# Interface changes in a nanobody designed against an anti-sigma factor antagonist

The target is a bacterial anti-sigma factor antagonist.

Target sequence: MKTTFKEEEKNFVMYFEGRLDTAASAEVEKSMAPLYECSGHDIILDCTALEYISSSGLRLFLGLLKAAKPKGSHVYLRNMNEDLRQVFAMTGFINLFEFI

Starting nanobody, numbered sequentially along the chain: EVQLLESGGGEVQPGGSLRLSCAASGFTISGYNMSWYRQAPGKQREWVSTITDDDFEAYAESVKGRFTISRDNAKNTLYLQMSSLRAEDTAVYYCAATDIDRAIRLYFAGGPYTYWGQGTLVTVKP

Predicted starting complex, target first:
């Protein structure tokens, strides 16, 4: 599991590559720390290379969404593949997030 | 036996209020994402609101500011407080409970992991 953080003028962007399983979640949580400084930016979670997400991974994304909302920052899930979108649908999370 | 039983539907005038309840039995709602959906005659079922197992609330844009989702884990009951009701809110409202961990673990096994209620009818008069 690999993450890459980029700061753009209007957005923080994090790229997720591989499997965000339970074993990876602690390390990914640490790498997400810059996203929590999100006031004045929106957040893009780029899922182009994301292959799998566990319940721990979903809760990391939800935790970020909860932190961003009072700061006025929107969170977008970009390029999520159809199989993973079905995981969001089956868990009831699909309507909580904005997909681009 | 797992059961979700909705109640509180009825007829109201535009601008009126109703409180829907969804009583769960056979499981505890504290570990579930709890949702309300609605289906108007001749339309697809649409999402209304979700409260996550850690109490994050989300709403469809069409109901934001008018509807409030809540739950009482001690009573094992989900609620939907509806206010400023409009004719377009007329629908059968369904309660749904999703076990997040089972849904992910068994994703490729092909089973549904969402329990559904039977629905309660809300009619907002034109």
């Amino acid at each position: 599991m690999k993450t890459t953080f980029k700061e753009e003028e209007k957005n923080f962007v994090m790229y997720f590559e591989g499997r965000l399983d339970t074993a990876a979640s602690a390390e990914v949580e640490k790498s997400m720390a810059p996203l929590y400084e999100c006031s004045g930016h929106d957040i893009i979670l780029d899922c182009t290379a994301l292959e799998y997400i566990s319940s721990s991974g979903l809760r990391l994304f939800l935790g970020l969404l909860k932190a961003a909302k009072p700061k006025g920052s929107h969170v977008y899930l970009r390029n999520m593949n159809e199989d993973l979108r079905q995981v969001f649908a089956m868990t009831g999370f699909i309507n909580l997030f904005e997909f681009i | 036996e797992v059961q979700l039983l909705e109640s509180g539907g009825g007829e109201v005038q535009p601008g009126g209020s109703l409180r829907l309840s969804c009583a769960a039995s056979g499981f505890t709602i504290s570990g579930y994402n709890m949702s309300w959906y609605r289906q108007a005659p001749g339309k697809q079922r649409e999402w209304v609101s979700t409260i996550t197992d850690d109490d994050f609330e989300a709403y469809a844009e069409s109901v934001k500011g008018r509807f409030t989702i809540s739950r009482d884990n001690a009573k094992n009951t989900l609620y939907l407080q509806m206010s400023s009701l409009r004719a377009e809110d007329t629908a059968v409202y369904y309660c749904a409970a999703t076990d997040i961990d089972r849904a992910i673990r068994l994703y490729f096994a092909g089973g549904p992991y969402t329990y559904w209620g039977q629905g309660t009818l809300v009619t907002v008069k034109p």

All structures and binding effects described here are computed predictions, and none has been measured in a laboratory.

## F56Q + I104N

The predicted verdict on F56Q + I104N is a large loss against the starting design, which remains the reference. There, binder Phe56 lies against target Leu62, Leu65, Lys66, Lys69 and Leu96, while binder Ile104 meets target Ser54, Ser55, Leu58 and Thr91. The mutant cannot be placed reliably on the target. Polar amides probably substitute poorly for these hydrophobic side chains, although the two effects cannot be separated.

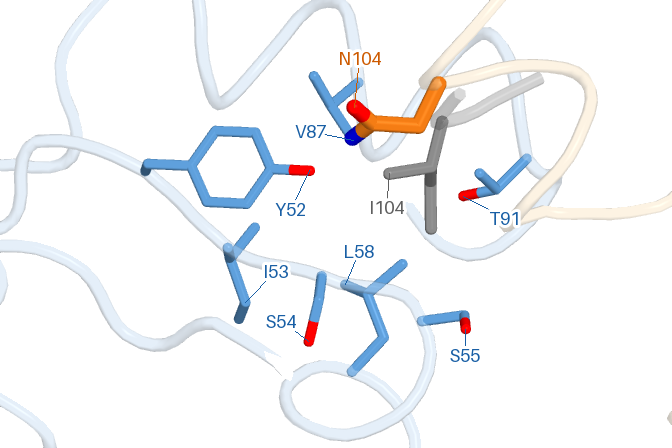
I104N overlaid on the reference pose, with the old side chain gray, the new one orange and target residues, including Ser54, Ser55, Leu58 and Thr91, blue. Only one of the repeated predictions is pictured each time, with dashes for its possible hydrogen bonds; some don't hold up in repeat predictions, and the text doesn't count them.

## T52S + D101Y

For T52S + D101Y, the prediction is reduced binding, and the pair is dropped. Binder Thr52 rests on target Leu62, whereas serine, one methyl group smaller, only grazes Leu62 and Leu96. Binder Tyr101 touches target Ser55 and Arg59, trading the aspartate's hydrogen bond to Ser55 for one to Arg59. Binder Ile104 also loses target Ser54. Either change could be responsible.

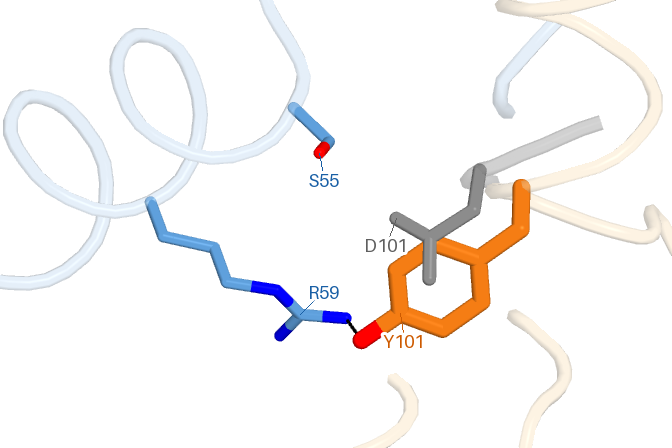
D101Y beside target Ser55 and Arg59.

## G111M

Computed affinity is flat for G111M, so glycine stays. Binder Gly111, in CDR3, only brushes target Met90, and the methionine finds no lasting contact. Added hydrophobic surface seems to offer little when it does not settle against the target.

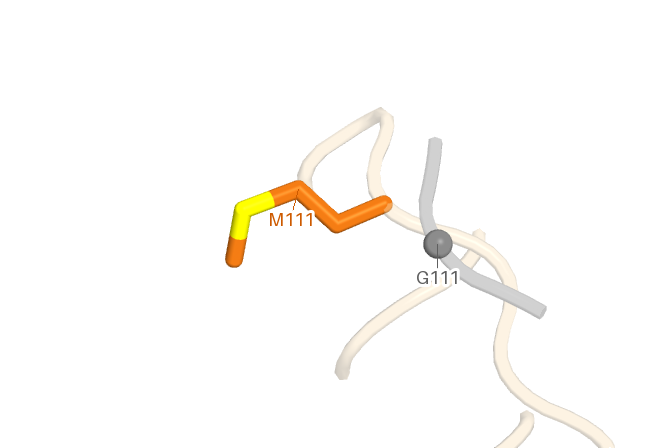
G111M, with no target residue near enough to be drawn.

## Y107R

According to the structural model, Y107R leaves binding about the same, and the reference is unchanged. Binder Tyr107 lies along target Asp83, Gln86, Val87 and Met90. Arginine keeps only Val87 and Met90 and forms no salt bridge with Asp83, while binder Ile104 loses target Ser54. The ring's wider coverage therefore appears dispensable.

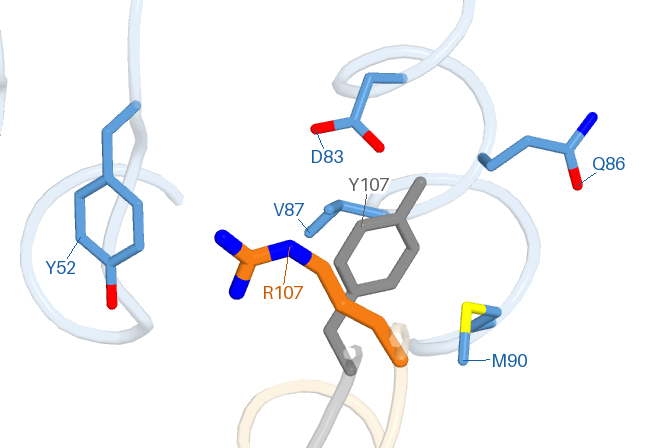
Y107R with target Tyr52, Asp83, Gln86, Val87 and Met90.

## T98V

T98V receives a neutral predicted verdict and is not adopted here. Valine replaces the hydroxyl of binder Thr98 with a methyl group, and both side chains sit against target Thr91. Their similar branched shapes may explain the tolerance. Elsewhere, binder Tyr107 loses its contact with target Val87.

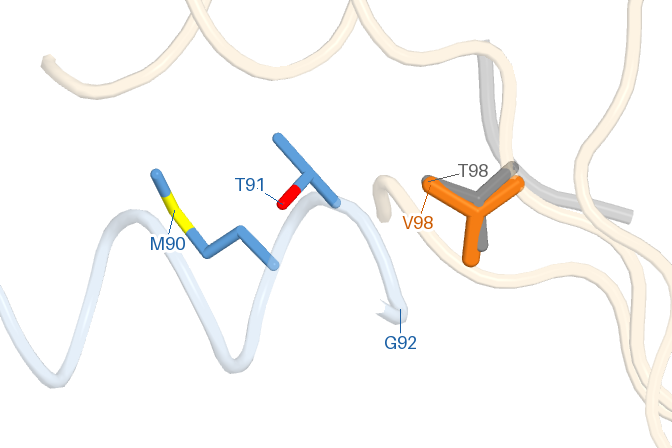
T98V near target Met90, Thr91 and Gly92.

## D53Y

The predicted call on D53Y is enhanced binding, and this mutant becomes the reference. Binder Asp53, in CDR2, forms a salt bridge with target Arg59. Tyrosine instead hydrogen-bonds to that arginine and packs against both it and target Leu62, while binder Asp101 gains a salt bridge to Arg59. The likely benefit is that the ring adds nonpolar contact while the arginine still has a charged partner.

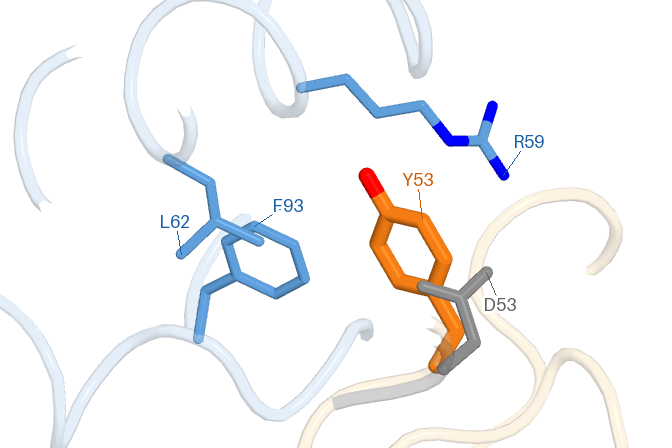
D53Y with target Arg59, Leu62 and Phe93.

## D101R + Y107S

Modelled affinity goes down with D101R + Y107S, and neither change is kept. Binder Asp101 holds target Ser55 by a hydrogen bond and Arg59 by a salt bridge, but arginine only skims them. Binder Ser107 contacts target Met90, where the tyrosine in this reference lightly touches Asp83 and Met90. Reversing the charge beside Arg59 is the more plausible cause, though it is not tested alone.

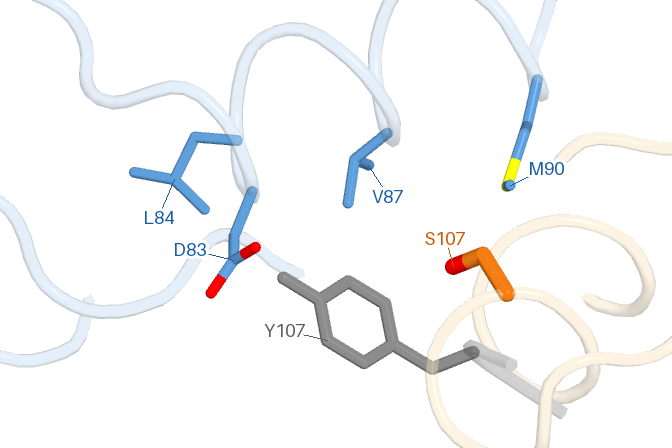
Y107S near target Asp83, Leu84, Val87 and Met90.

## T52N

In the structural model, T52N greatly decreases binding, so threonine is retained. Binder residue 52 contacts target Leu62 in both designs, and binder Asp54 even gains a backbone hydrogen bond to target Lys66. The contacts do not explain the loss. One possibility is that an amide suits this leucine surface less well than the compact, methyl-bearing threonine.

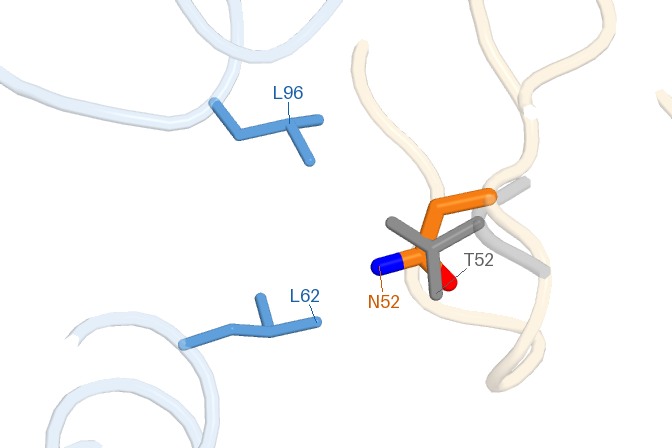
T52N beside target Leu62 and Leu96.

## N33T + T98Y

The computed verdict on N33T + T98Y is a gain, and both changes join D53Y in the reference. Binder Asn33, in CDR1, hydrogen-bonds to the backbone of target Thr91 and contacts Phe93, whereas threonine only grazes Thr91, Gly92 and Phe93. Binder Tyr98 extends its position's contact from target Thr91 to Gly92.

Elsewhere, binder Phe108 picks up target Tyr52 and Val87, while binder Phe56 and Ala58 lose target Leu96. The gain may reflect this redistributed packing, and neither change can be credited separately.

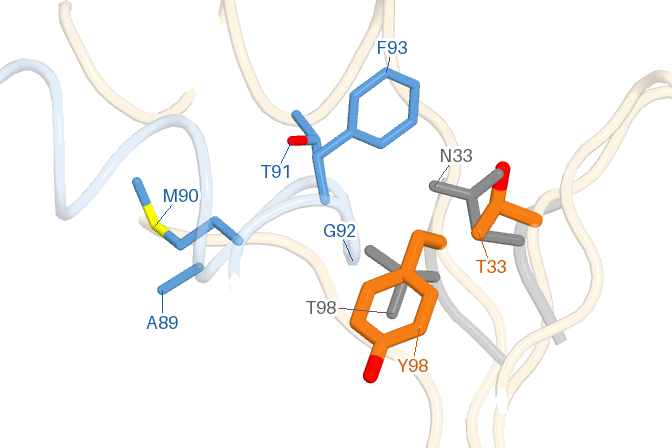
N33T + T98Y with target Ala89, Met90, Thr91, Gly92 and Phe93.

## Y53Q + Y98L

For Y53Q + Y98L, the prediction is sharply reduced binding, and the reference stands. Binder Tyr53 covers target Arg59, Leu62 and Phe93, but glutamine offers only a hydrogen bond to Arg59. Binder Leu98 meets target Met90 and Thr91 in place of Thr91 and Gly92. The salt bridge from binder Asp54 to target Lys66 disappears, as does the contact between binder Phe108 and target Tyr52. Lost aromatic packing at position 53 is a plausible cause, but the leucine may contribute.

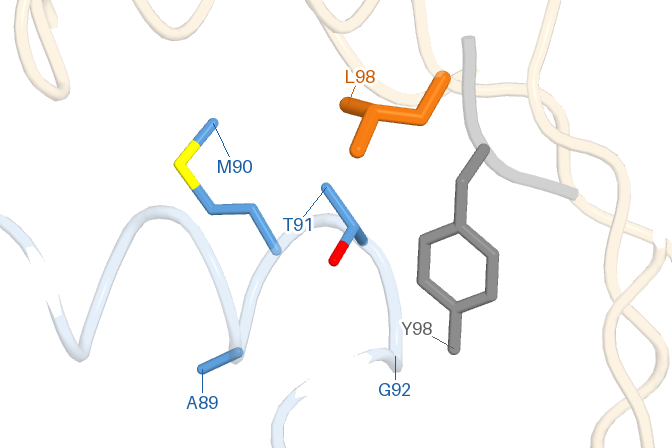
Y98L beside target Ala89, Met90, Thr91 and Gly92.

## Y107R + F108Y

Predicted affinity stays level with Y107R + F108Y, which is not carried forward. Binder Arg107 keeps target Val87 and Met90 and exchanges Gln86 for target Tyr52. Binder Phe108 touches target Tyr52 and Val87, but its replacement has no stable contact. The arginine may compensate, or this part of CDR3 may simply contribute little.

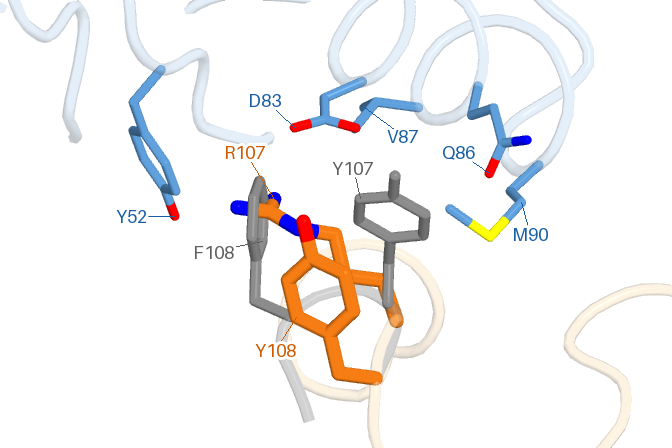
Y107R + F108Y with target Tyr52, Asp83, Gln86, Val87 and Met90.

## T52M + Y98L

According to the model, T52M + Y98L strongly decreases binding, and both changes are discarded. Binder Met52 reaches beyond target Leu62 to Phe93 and Leu96, while binder Leu98 keeps target Thr91 but not Gly92. Binder Thr50 loses target Leu96, binder Ala103 loses target Met90, and binder Ile104 exchanges target Ser54 for Met90. The longer methionine may displace its neighbours, although Y98L is common to this mutant and Y53Q + Y98L and could itself be costly.

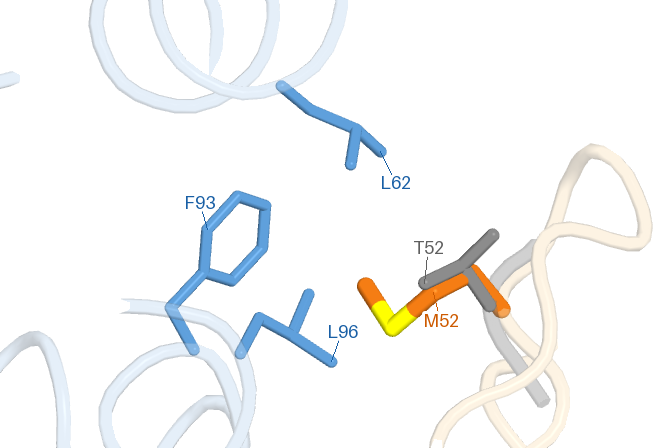
T52M with target Leu62, Phe93 and Leu96.

## F56Y + Y107L

F56Y + Y107L comes out as a predicted loss and is set aside. Binder Tyr56 retains the phenylalanine's contacts with target Leu62, Leu65, Lys66 and Lys69. Binder Tyr107 spans target Gln86, Val87 and Met90, but leucine scarcely reaches Val87, which binder Phe108 also loses. The cost could come from thinner CDR3 packing or from placing a hydroxyl near the target's leucines.

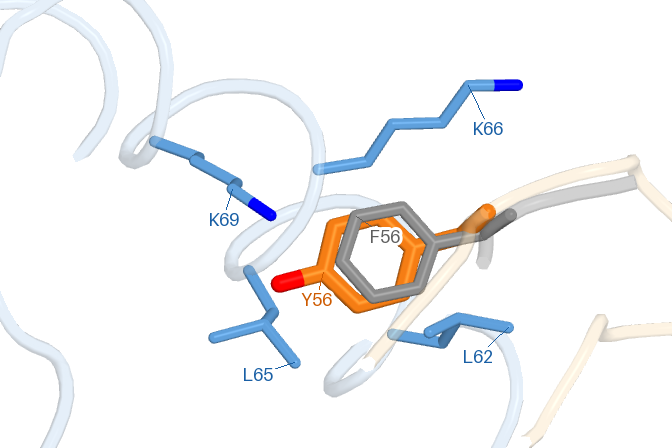
F56Y against target Leu62, Leu65, Lys66 and Lys69.

## F56T + I100P

The predicted call on F56T + I100P is much weaker binding, so the reference is kept. Binder Phe56 normally covers target Leu62, Leu65, Lys66 and Lys69, and binder Ile100 contacts target Ser55, Thr91 and Phe93. No dependable bound arrangement emerges for the mutant. Threonine may be too small to replace the ring, and proline may distort CDR3 by restricting its backbone.

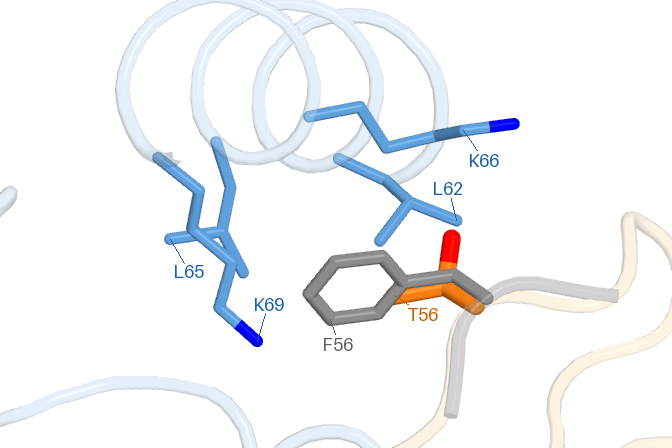
F56T with target Leu62, Leu65, Lys66 and Lys69.

## Y98V

Computed affinity goes up with Y98V, which becomes the reference. Binder Val98 keeps target Thr91 and gives up Gly92. Binder Asp54 gains a backbone hydrogen bond to target Lys66, and binder Ile100 now reaches target Arg59, suggesting that the smaller side chain lets the loops settle more favorably.

Valine is no better than threonine in the starting design. Its advantage here may therefore depend on N33T and D53Y, or tyrosine may not be the helpful half of N33T + T98Y.

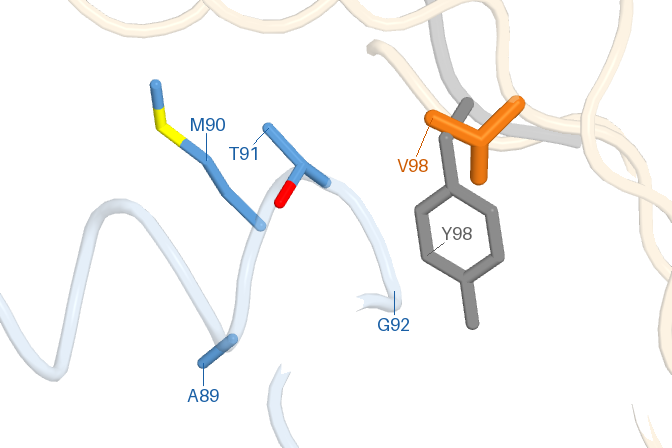
Y98V near target Ala89, Met90, Thr91 and Gly92.

## F56D

The structural model indicates that F56D decreases binding, and phenylalanine stays. Binder Asp56 forms a salt bridge with target Lys69 and still touches Lys66, but abandons Leu62 and Leu65. Binder Thr52 and Ile100 lose target Leu62 and Thr91, respectively, while binder Thr33 and Ala58 gain target Phe93 and Leu96. A new charge pair apparently cannot replace the ring's hydrophobic packing.

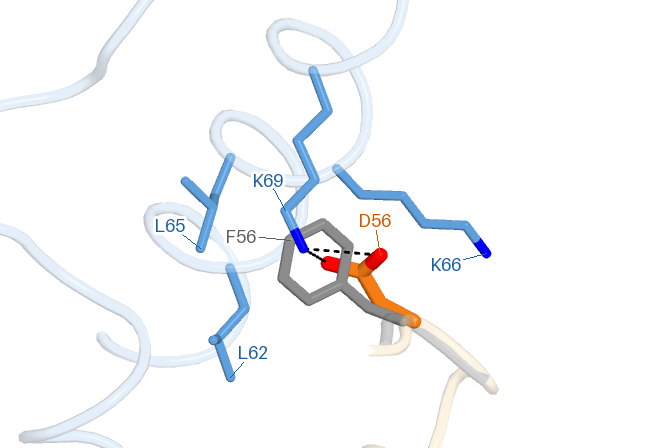
F56D beside target Leu62, Leu65, Lys66 and Lys69.

## F56I + E57M

The modelled verdict on F56I + E57M is a loss, and neither change is adopted. Binder Ile56 keeps target Leu62, Leu65 and Lys66 but no longer reaches Lys69. Binder residue 57 has only a glancing contact with that lysine, as either glutamate or methionine. Isoleucine's shorter reach may matter, as may removing a negative charge near the target's lysines.

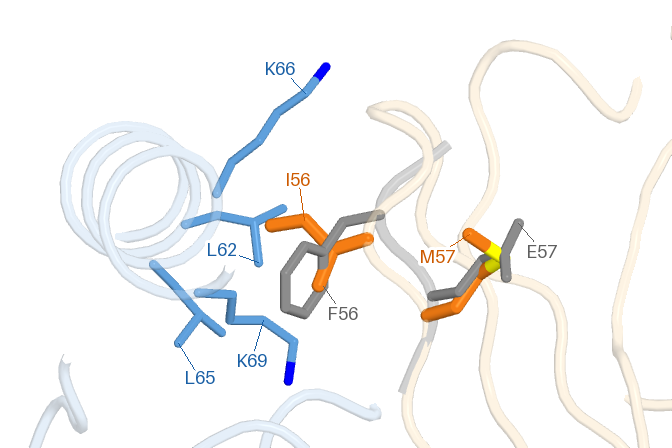
F56I + E57M with target Leu62, Leu65, Lys66 and Lys69.

## N33T + D53Y + T98V

The best design overall carries N33T + D53Y + T98V. It is predicted to bind far better than the starting nanobody, and its interface is modelled with confidence.

Final sequence: EVQLLESGGGEVQPGGSLRLSCAASGFTISGYTMSWYRQAPGKQREWVSTITYDDFEAYAESVKGRFTISRDNAKNTLYLQMSSLRAEDTAVYYCAAVDIDRAIRLYFAGGPYTYWGQGTLVTVKP

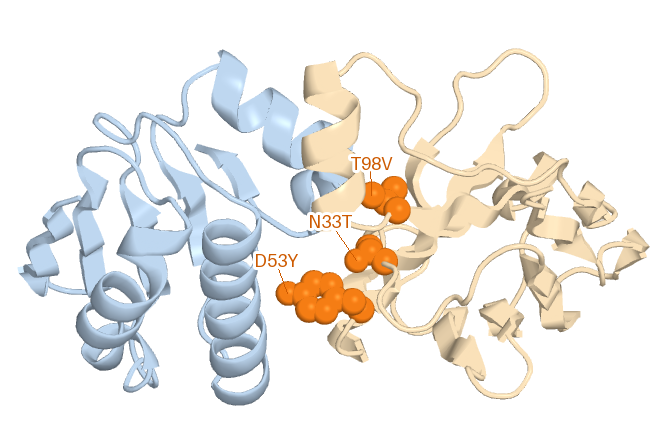
The whole final complex, with the target pale blue, the binder pale orange and the side chains changed by N33T + D53Y + T98V as orange spheres.

The predictions favor a binder that covers the target's helical surface with nonpolar side chains and pairs acids with its basic residues. In CDR2, this means Phe56 over target Leu62, Leu65, Lys66 and Lys69, Tyr53 across target Arg59, Leu62 and Phe93, and a compact Thr52 against target Leu62. Binder Asp54 and Asp101 supply salt bridges to target Lys66 and Arg59, respectively, while binder Trp47 and Thr50 rest on target Asn95 and Leu96.

In CDR3, the favored design places hydrophobic Ile100 and Ile104 around target Ser55 and Thr91, with a small, branched Val98 also on Thr91. Binder Thr33 accompanies them, though its own contribution is unresolved. Binder positions 107, 108 and 111 tolerate some substitution without a predicted gain.

The single changes argue against aspartate at binder position 56 and asparagine at 52. With less certainty, the paired changes discourage other replacements at those positions, along with Gln53, Leu98, Pro100, Asn104 and the removal of Asp101. Throughout, an added contact or salt bridge is no assurance of better predicted binding when existing packing is lost with it.